Scientist: An arginine sits on a loop of our target, a bacterial DUF433 domain-containing protein, facing the nanobody binder.

The target sequence is: MEHKRIDVNPGIMFGKPIIKGTRITVEHILRKLAGGMTADEIIKDHPHLKPEDIFAAERFAADYLAQEEIVFASGSKL

The starting binder is: QVKLEESGGGLVQAGGSLRLSCAASGSTFRIDIMGWFRQAPGKEREFVADIALGDSSTYYADSVKGRFTIYRDNYKNTVYLQMNSLKPEDTAVYYCNAQDFRNYKTYWGQGTQVTVSS

Folding the sequences together gives this model.
């Protein structure tokens, strides 16, 4: 599955999946959601995120759990 | 439990320079990232730049690359935004932002006004 809003960069957050163009990890977004924050509240904390970025983090996690082939924005594979 | 205090804003002519400061106090050992956002009247708050306190790596919005530089003071929990070649489009309230990535906490300053006259 392609994840055009998700990237990995070894020099950023130790290569953890991030929202492309930011330092915000997919994990960080998921942890805030799991803690009860809404997408709007997360965007208030991280105003450079868009609602589509929150959805992208959730879809990445779903595809990861489903053991789908993951292709990042850079074109590299998980 | 983290307080952020901005300073250094003001009025400057186009082409001029300003340096913003943001001092963090409180439980500052938990801060992983410090940076700046800005908000012009009638617009959404937008990202300007940030710096990771662990390795000093920096990120910039495309609109400010080459003109603005973010850096930190090794002796204080303070980050600076050096703003050069200022344009009227840089006029905004500049907000300091701090992120605690381990506890998933976000902190904001009260903002400092930057006005660039043509």
């Amino acid at each position: 599955m392609e994840h055009k809003r998700i990237d990995v960069n070894p020099g950023i957050m130790f290569g953890k999946p991030i929202i492309k163009g930011t330092r915000i990890t997919v994990e960080h977004i998921l942890r805030k959601l799991a803690g009860g924050m809404t997408a709007d509240e997360i965007i208030k904390d991280h105003p450079h995120l868009k609602p589509e970025d929150i959805f992208a983090a959730e879809r990445f996690a779903a595809d990861y759990l489903a053991q789908e082939e993951i292709v990042f924005a850079s074109g590299s594979k998980l | 439990q983290v307080k952020l205090e901005e300073s250094g804003g003001g009025l400057v002519q186009a082409g001029g320079s300003l340096r913003l400061s943001c001092a963090a106090s409180g439980s500052t050992f938990r801060i992983d990232i410090m940076g700046w956002f800005r908000q012009a009247p009638g617009k959404e708050r937008e990202f300007v730049a940030d710096i990771a306190l662990g390795d000093s790596s920096t990120y910039y919005a495309d609109s400010v690359k080459g003109r603005f530089t973010i850096y930190r003071d090794n002796y204080k929990n303070t980050v600076y935004l050096q703003m050069n070649s200022l344009k009227p489009e840089d006029t905004a309230v500049y907000y300091c932002n701090a992120q605690d990535f381990r506890n998933y906490k976000t902190y904001w300053g009260q903002g400092t006004q930057v006005t660039v006259s043509s």

With each chain numbered sequentially, how do they meet?

Colleague: That arginine, target R23, forms a salt bridge with binder D50, hydrogen-bonds with S57 and touches I33. The binder's CDR3 meets helical target residues H28, R31, K32 and D45, while its framework covers target loop residues P47 and H48. Every structure, gain, loss and neutral effect here is a computational estimate, not a measurement.

Scientist: What do the binder substitutions D50A in CDR2 and Y104R in CDR3 do?

Colleague: They are predicted to destabilize the complex greatly, leaving no reliable pose. Alanine cannot keep the salt bridge, and the new arginine may be repelled by target R31 and K32.

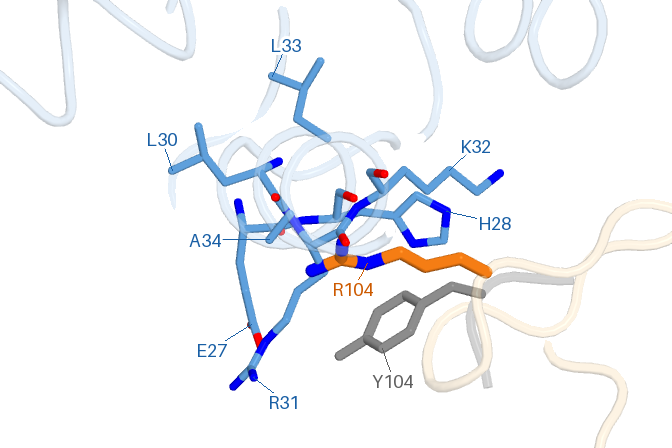
Y104R (old side chain gray, new orange) is overlaid on the earlier pose near target H28, R31 and K32 (blue). Here and below, any dashes link polar atoms that lie close in one sampled model; some don't hold up in repeat predictions, and the text doesn't count them.

Scientist: And I33L in CDR1, with D50S?

Colleague: Strong destabilization is predicted, again without a dependable pose. Both positions faced target R23. Losing the negative charge is the likelier cause, though neither substitution is isolated.

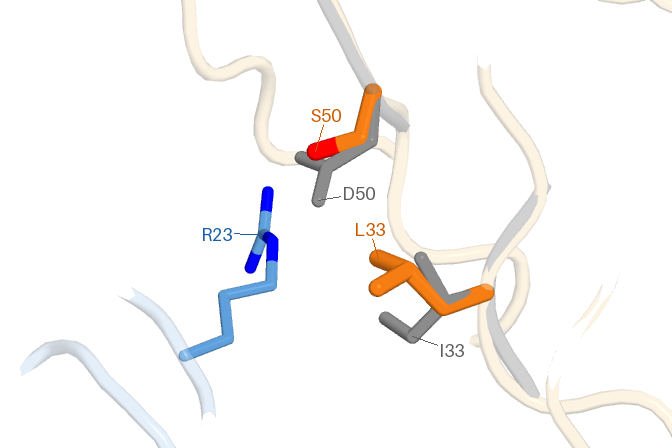
I33L and D50S are overlaid on the earlier pose beside target R23.

Scientist: What about Y59I in CDR2?

Colleague: It is predicted to stabilize the complex, and this design becomes the incumbent. Tyrosine lay against target I12, G21 and T22; isoleucine meets I12 and R23. A compact hydrophobic group may fit better between I12 and the arginine's aliphatic stem.

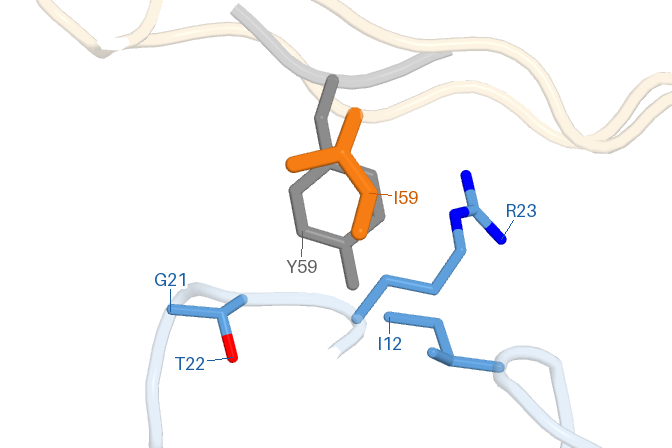
Y59I is shown with target I12, G21, T22 and R23.

Scientist: Suppose CDR3 takes Q99M and T106S.

Colleague: The pair is predicted to destabilize the complex. Methionine rests against target I24 and H46 but loses glutamine's hydrogen bond to the D45 backbone. Serine bonds to that backbone, giving up threonine's bond to target K32. The exchange apparently does not pay.

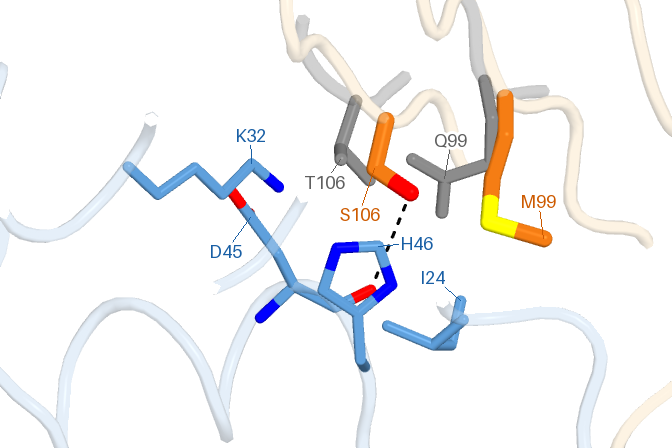
Q99M and T106S appear with target I24, K32, D45 and H46.

Scientist: And Q99N with T106V?

Colleague: Stabilization is predicted, so both enter the incumbent. Asparagine only grazes target H46, valine stays against D45, and the hydrogen bonds to target D45 and K32 disappear. Binder F101 gains target I24, while binder R45 loses P47. These contacts do not readily explain the gain.

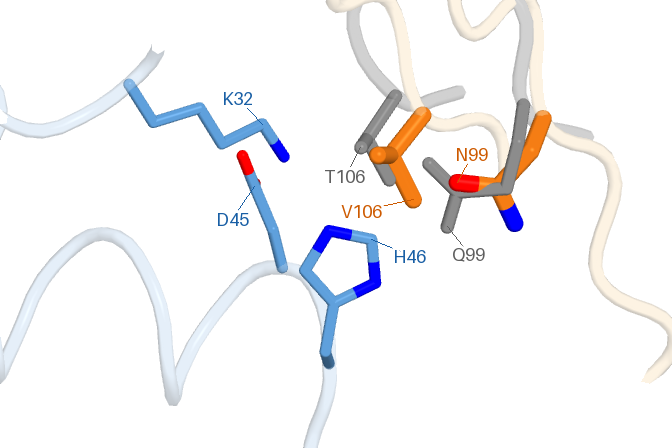
Q99N and T106V appear with target K32, D45 and H46.

Scientist: How about T58Q in CDR2, with N99Q?

Colleague: That design is predicted to destabilize the complex. Position 58 loses a faint contact with target I12. The returning glutamine at 99 brushes target I24 and H46 without recovering its hydrogen bond, so its extra length seems to buy little.

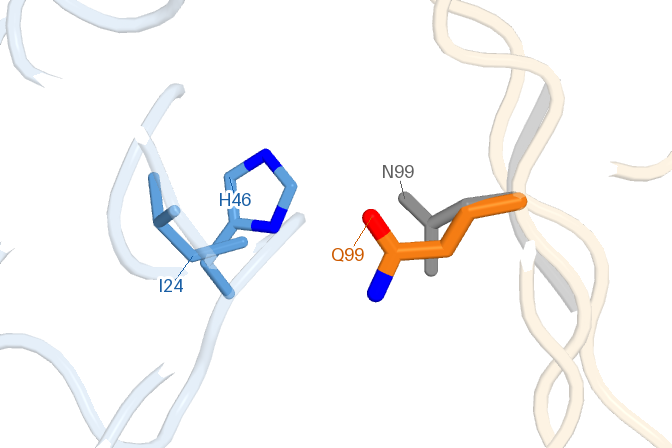
N99Q is shown with target I24 and H46.

Scientist: What does N99Y do alone?

Colleague: The prediction is destabilization. Tyrosine reaches much further than asparagine, hydrogen-bonding to target H28, K32 and H46, but binder F101 loses target I24. The ring may crowd its neighbors; extra hydrogen bonds do not guarantee a gain.

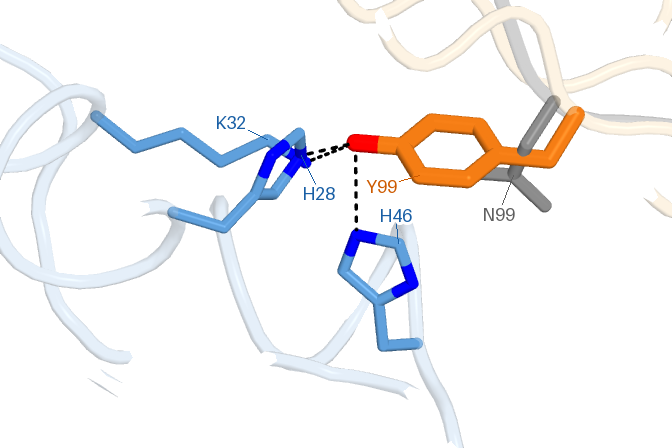
N99Y is shown with target H28, K32 and H46.

Scientist: And I59Y together with N99Y?

Colleague: Together they are predicted to destabilize the complex greatly. Binder Y99 behaves as before, while Y59 bonds to the target backbone at G21 and T22 but gives up I12 and R23. The drop exceeds that of N99Y alone, implicating position 59.

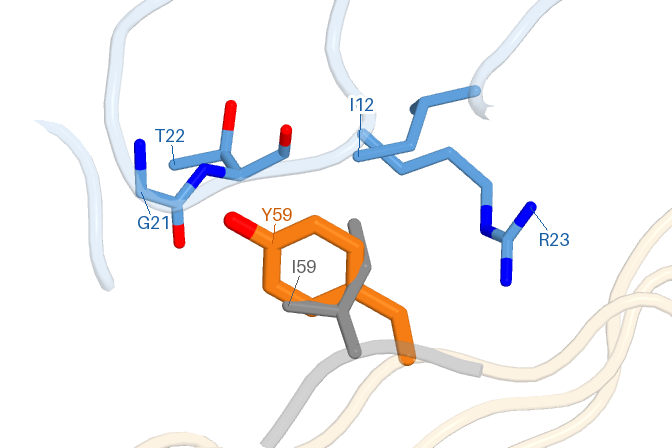
I59Y is shown with target I12, G21, T22 and R23.

Scientist: What happens with I33Y and, in CDR3, F101N?

Colleague: They are predicted to stabilize the complex, making a new incumbent. Tyrosine keeps the contact with target R23, perhaps adding a cation-pi attraction. Asparagine retains target H28 but drops phenylalanine's contacts with M13 and I24. Either substitution could be responsible.

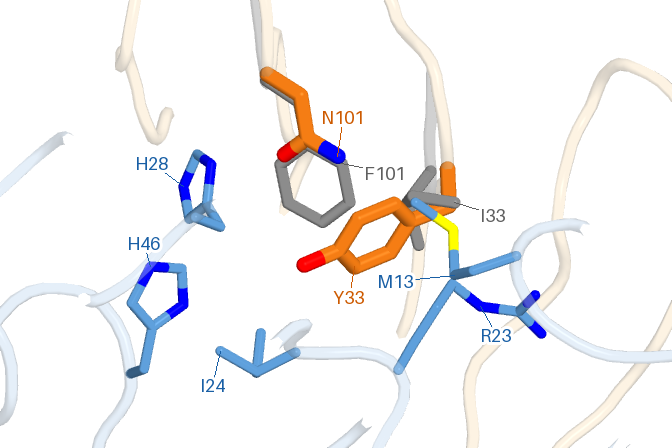
I33Y and F101N appear with target M13, R23, I24 and H28.

Scientist: What about D50W and S57D in CDR2?

Colleague: Severe destabilization is predicted, with no trustworthy pose. Both original residues held target R23. Tryptophan is bulky and uncharged, and an aspartate at 57 apparently cannot compensate.

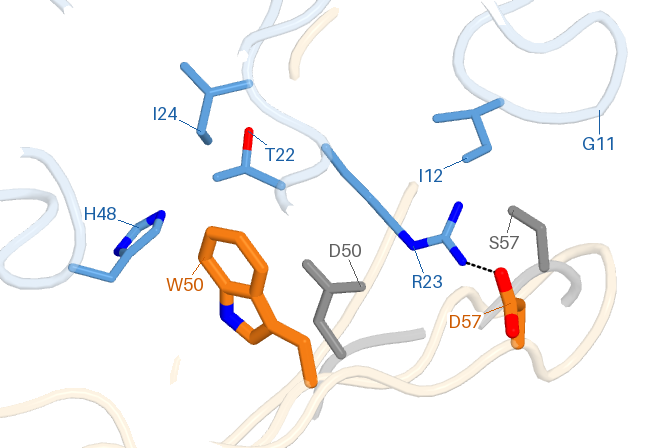
D50W and S57D are shown with target I12, T22, R23 and H48.

Scientist: And N101F with V106T?

Colleague: These reversions are predicted to destabilize the complex. Phenylalanine regains target M13, threonine bonds to K32 again, and binder Y104 adds a hydrogen bond to target R31. The contacts leave the loss unexplained.

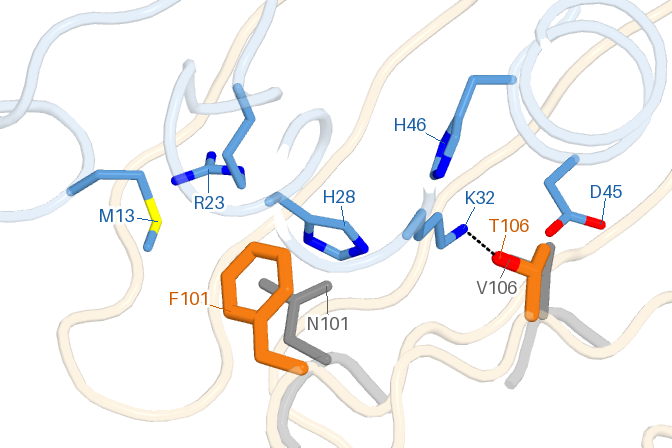
N101F and V106T appear with target M13, H28, K32 and D45.

Scientist: How do Y33P and N101D fare?

Colleague: A large destabilization is predicted. Proline still touches target R23 but lacks the aromatic face and restricts the backbone. Aspartate loses asparagine's contact with target H28 and finds no lasting replacement. Both may contribute.

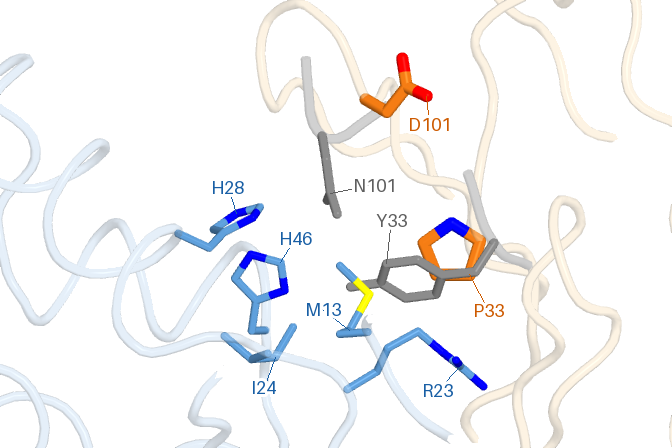
Y33P and N101D appear with target R23 and H28.

Scientist: What about I59G?

Colleague: It is predicted to destabilize the complex sharply. Isoleucine nestled against target I12, T22 and R23, whereas glycine merely brushes R23, probably leaving a gap.

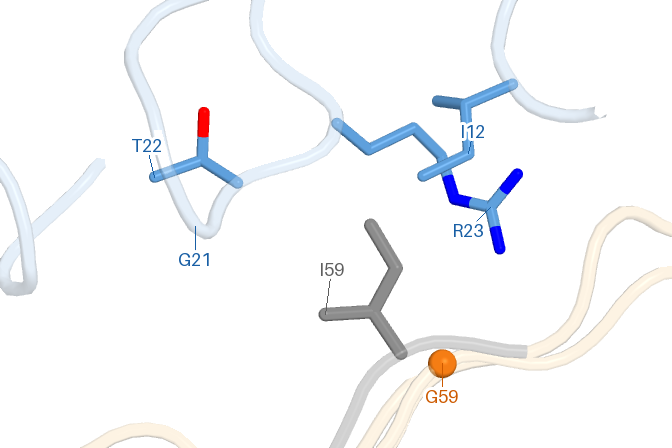
I59G is shown with target I12, T22 and R23.

Scientist: And I51L in CDR2, with Y104F?

Colleague: Predicted stability is essentially unchanged, so the incumbent stays. Position 51 remains marginal to target R23, and phenylalanine keeps tyrosine's contacts with target H28, R31 and K32. The hydroxyl seems dispensable.

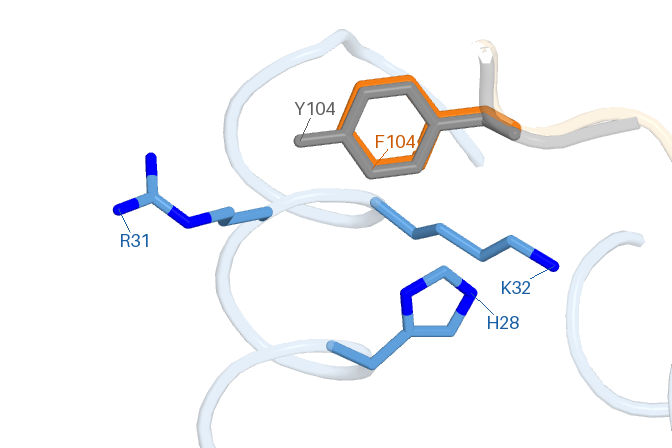
Y104F is shown with target H28, R31 and K32.

Scientist: Suppose we pair S57Y with I59Y.

Colleague: That is predicted to destabilize the complex heavily. Binder Y57 reaches target G11 and I12 and keeps the backbone hydrogen bond to R23, but serine's side-chain bond is gone. Binder Y59 trades target R23 for G21. Both plausibly loosen the hold on the arginine.

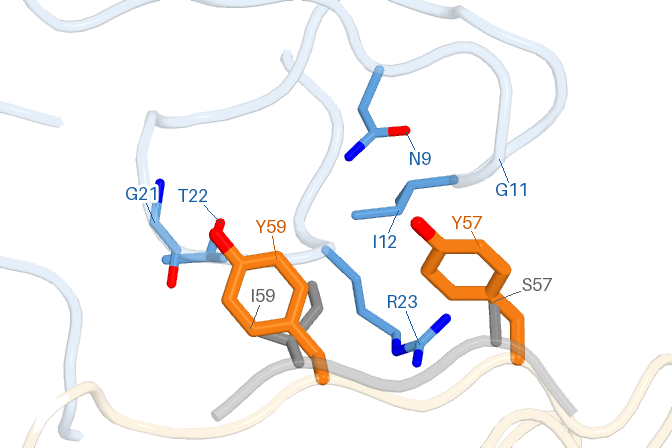
S57Y and I59Y appear with target G11, I12, G21 and R23.

Scientist: What does N99T do?

Colleague: Marked destabilization is predicted. Asparagine's light touch on target H46 vanishes, and threonine makes no persistent contact. That seems too little to explain the drop; branching near the backbone might disturb CDR3.

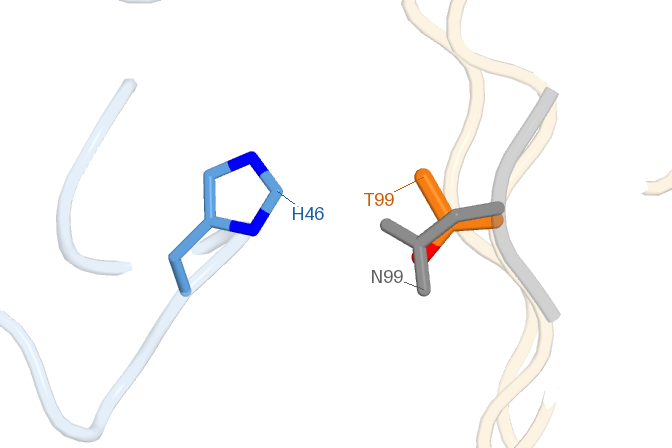
N99T is shown with target H46.

Scientist: And T58V with I59V?

Colleague: The prediction is roughly neutral, and the incumbent stands. Position 58 still skims target I12 and R23, while valine at 59 preserves the contacts with target I12, T22 and R23. A smaller branched hydrophobe seems sufficient.

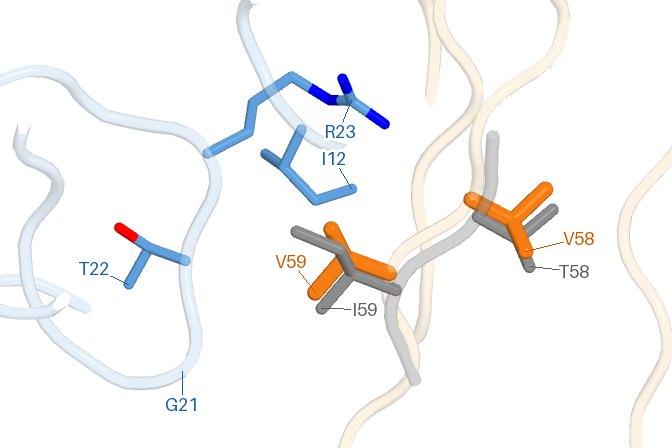
T58V and I59V appear with target I12, T22 and R23.

Scientist: What about D50M and S57P?

Colleague: They are predicted to destabilize the complex severely, and no credible pose emerges. Methionine cannot form the salt bridge to target R23, and proline lacks serine's hydroxyl and constrains CDR2.

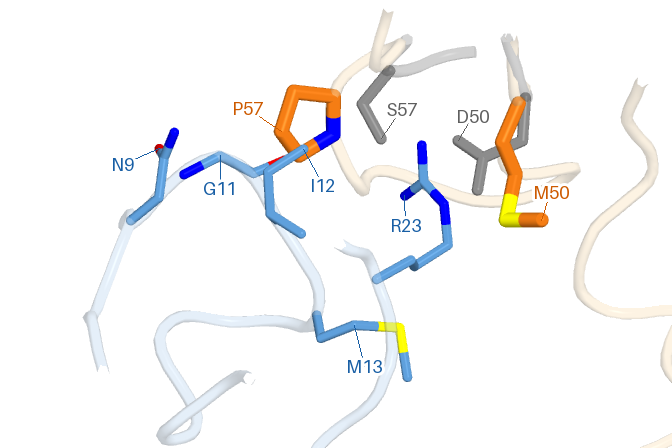
D50M and S57P are overlaid on the earlier pose near target I12, M13 and R23.

Scientist: And I59Y by itself?

Colleague: It is predicted to destabilize the complex greatly. Tyrosine keeps target I12 and T22 and bonds to the G21 backbone, but loses R23. This supports the idea that position 59 should lie against the arginine.

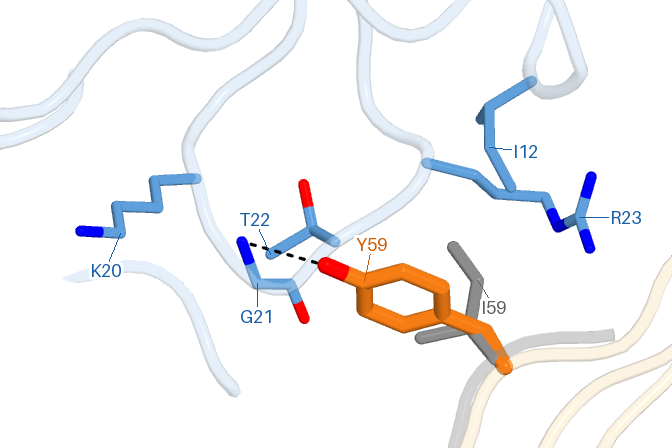
I59Y is shown with target I12, G21, T22 and R23.

Scientist: Which design comes out best overall?

Colleague: The incumbent carrying I33Y, Y59I, Q99N, F101N and T106V. It is predicted to form a far more stable complex than the starting binder, with a confidently modelled interface.

Its sequence is: QVKLEESGGGLVQAGGSLRLSCAASGSTFRIDYMGWFRQAPGKEREFVADIALGDSSTIYADSVKGRFTIYRDNYKNTVYLQMNSLKPEDTAVYYCNANDNRNYKVYWGQGTQVTVSS

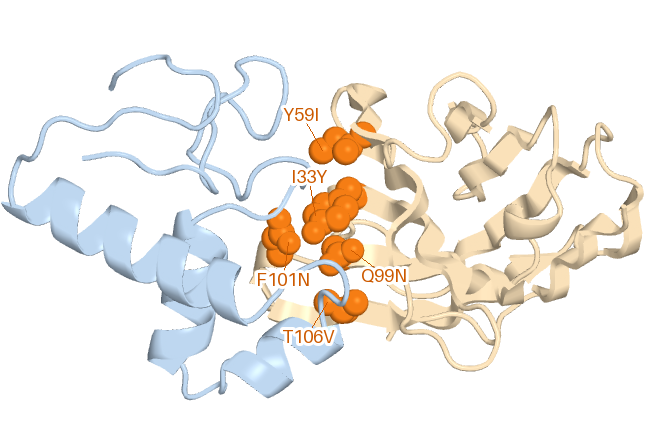
The final complex shows the target in pale blue, the binder in pale orange and the substituted side chains as orange spheres.

Scientist: So what does this target want from a binder?

Colleague: The predictions favor surrounding target R23 with an aspartate at binder position 50, a hydrogen-bonding serine at 57, isoleucine or valine at 59, and probably tyrosine at 33. In CDR3 they favor asparagine at 99 and an aromatic ring at 104 against target H28, R31 and K32. Asparagine at 101 and valine at 106 also appear favorable, though neither is tested alone. Binder framework residues F37, R45, F47 and W108 cover target P47 and H48, but are never varied.

The predictions argue against tyrosine or glycine at 59, tyrosine or threonine at 99, and giving up contact with target R23 for extra hydrogen bonds elsewhere. Above all, they favor keeping binder D50: every design replacing it, always alongside another substitution, loses a reliable pose.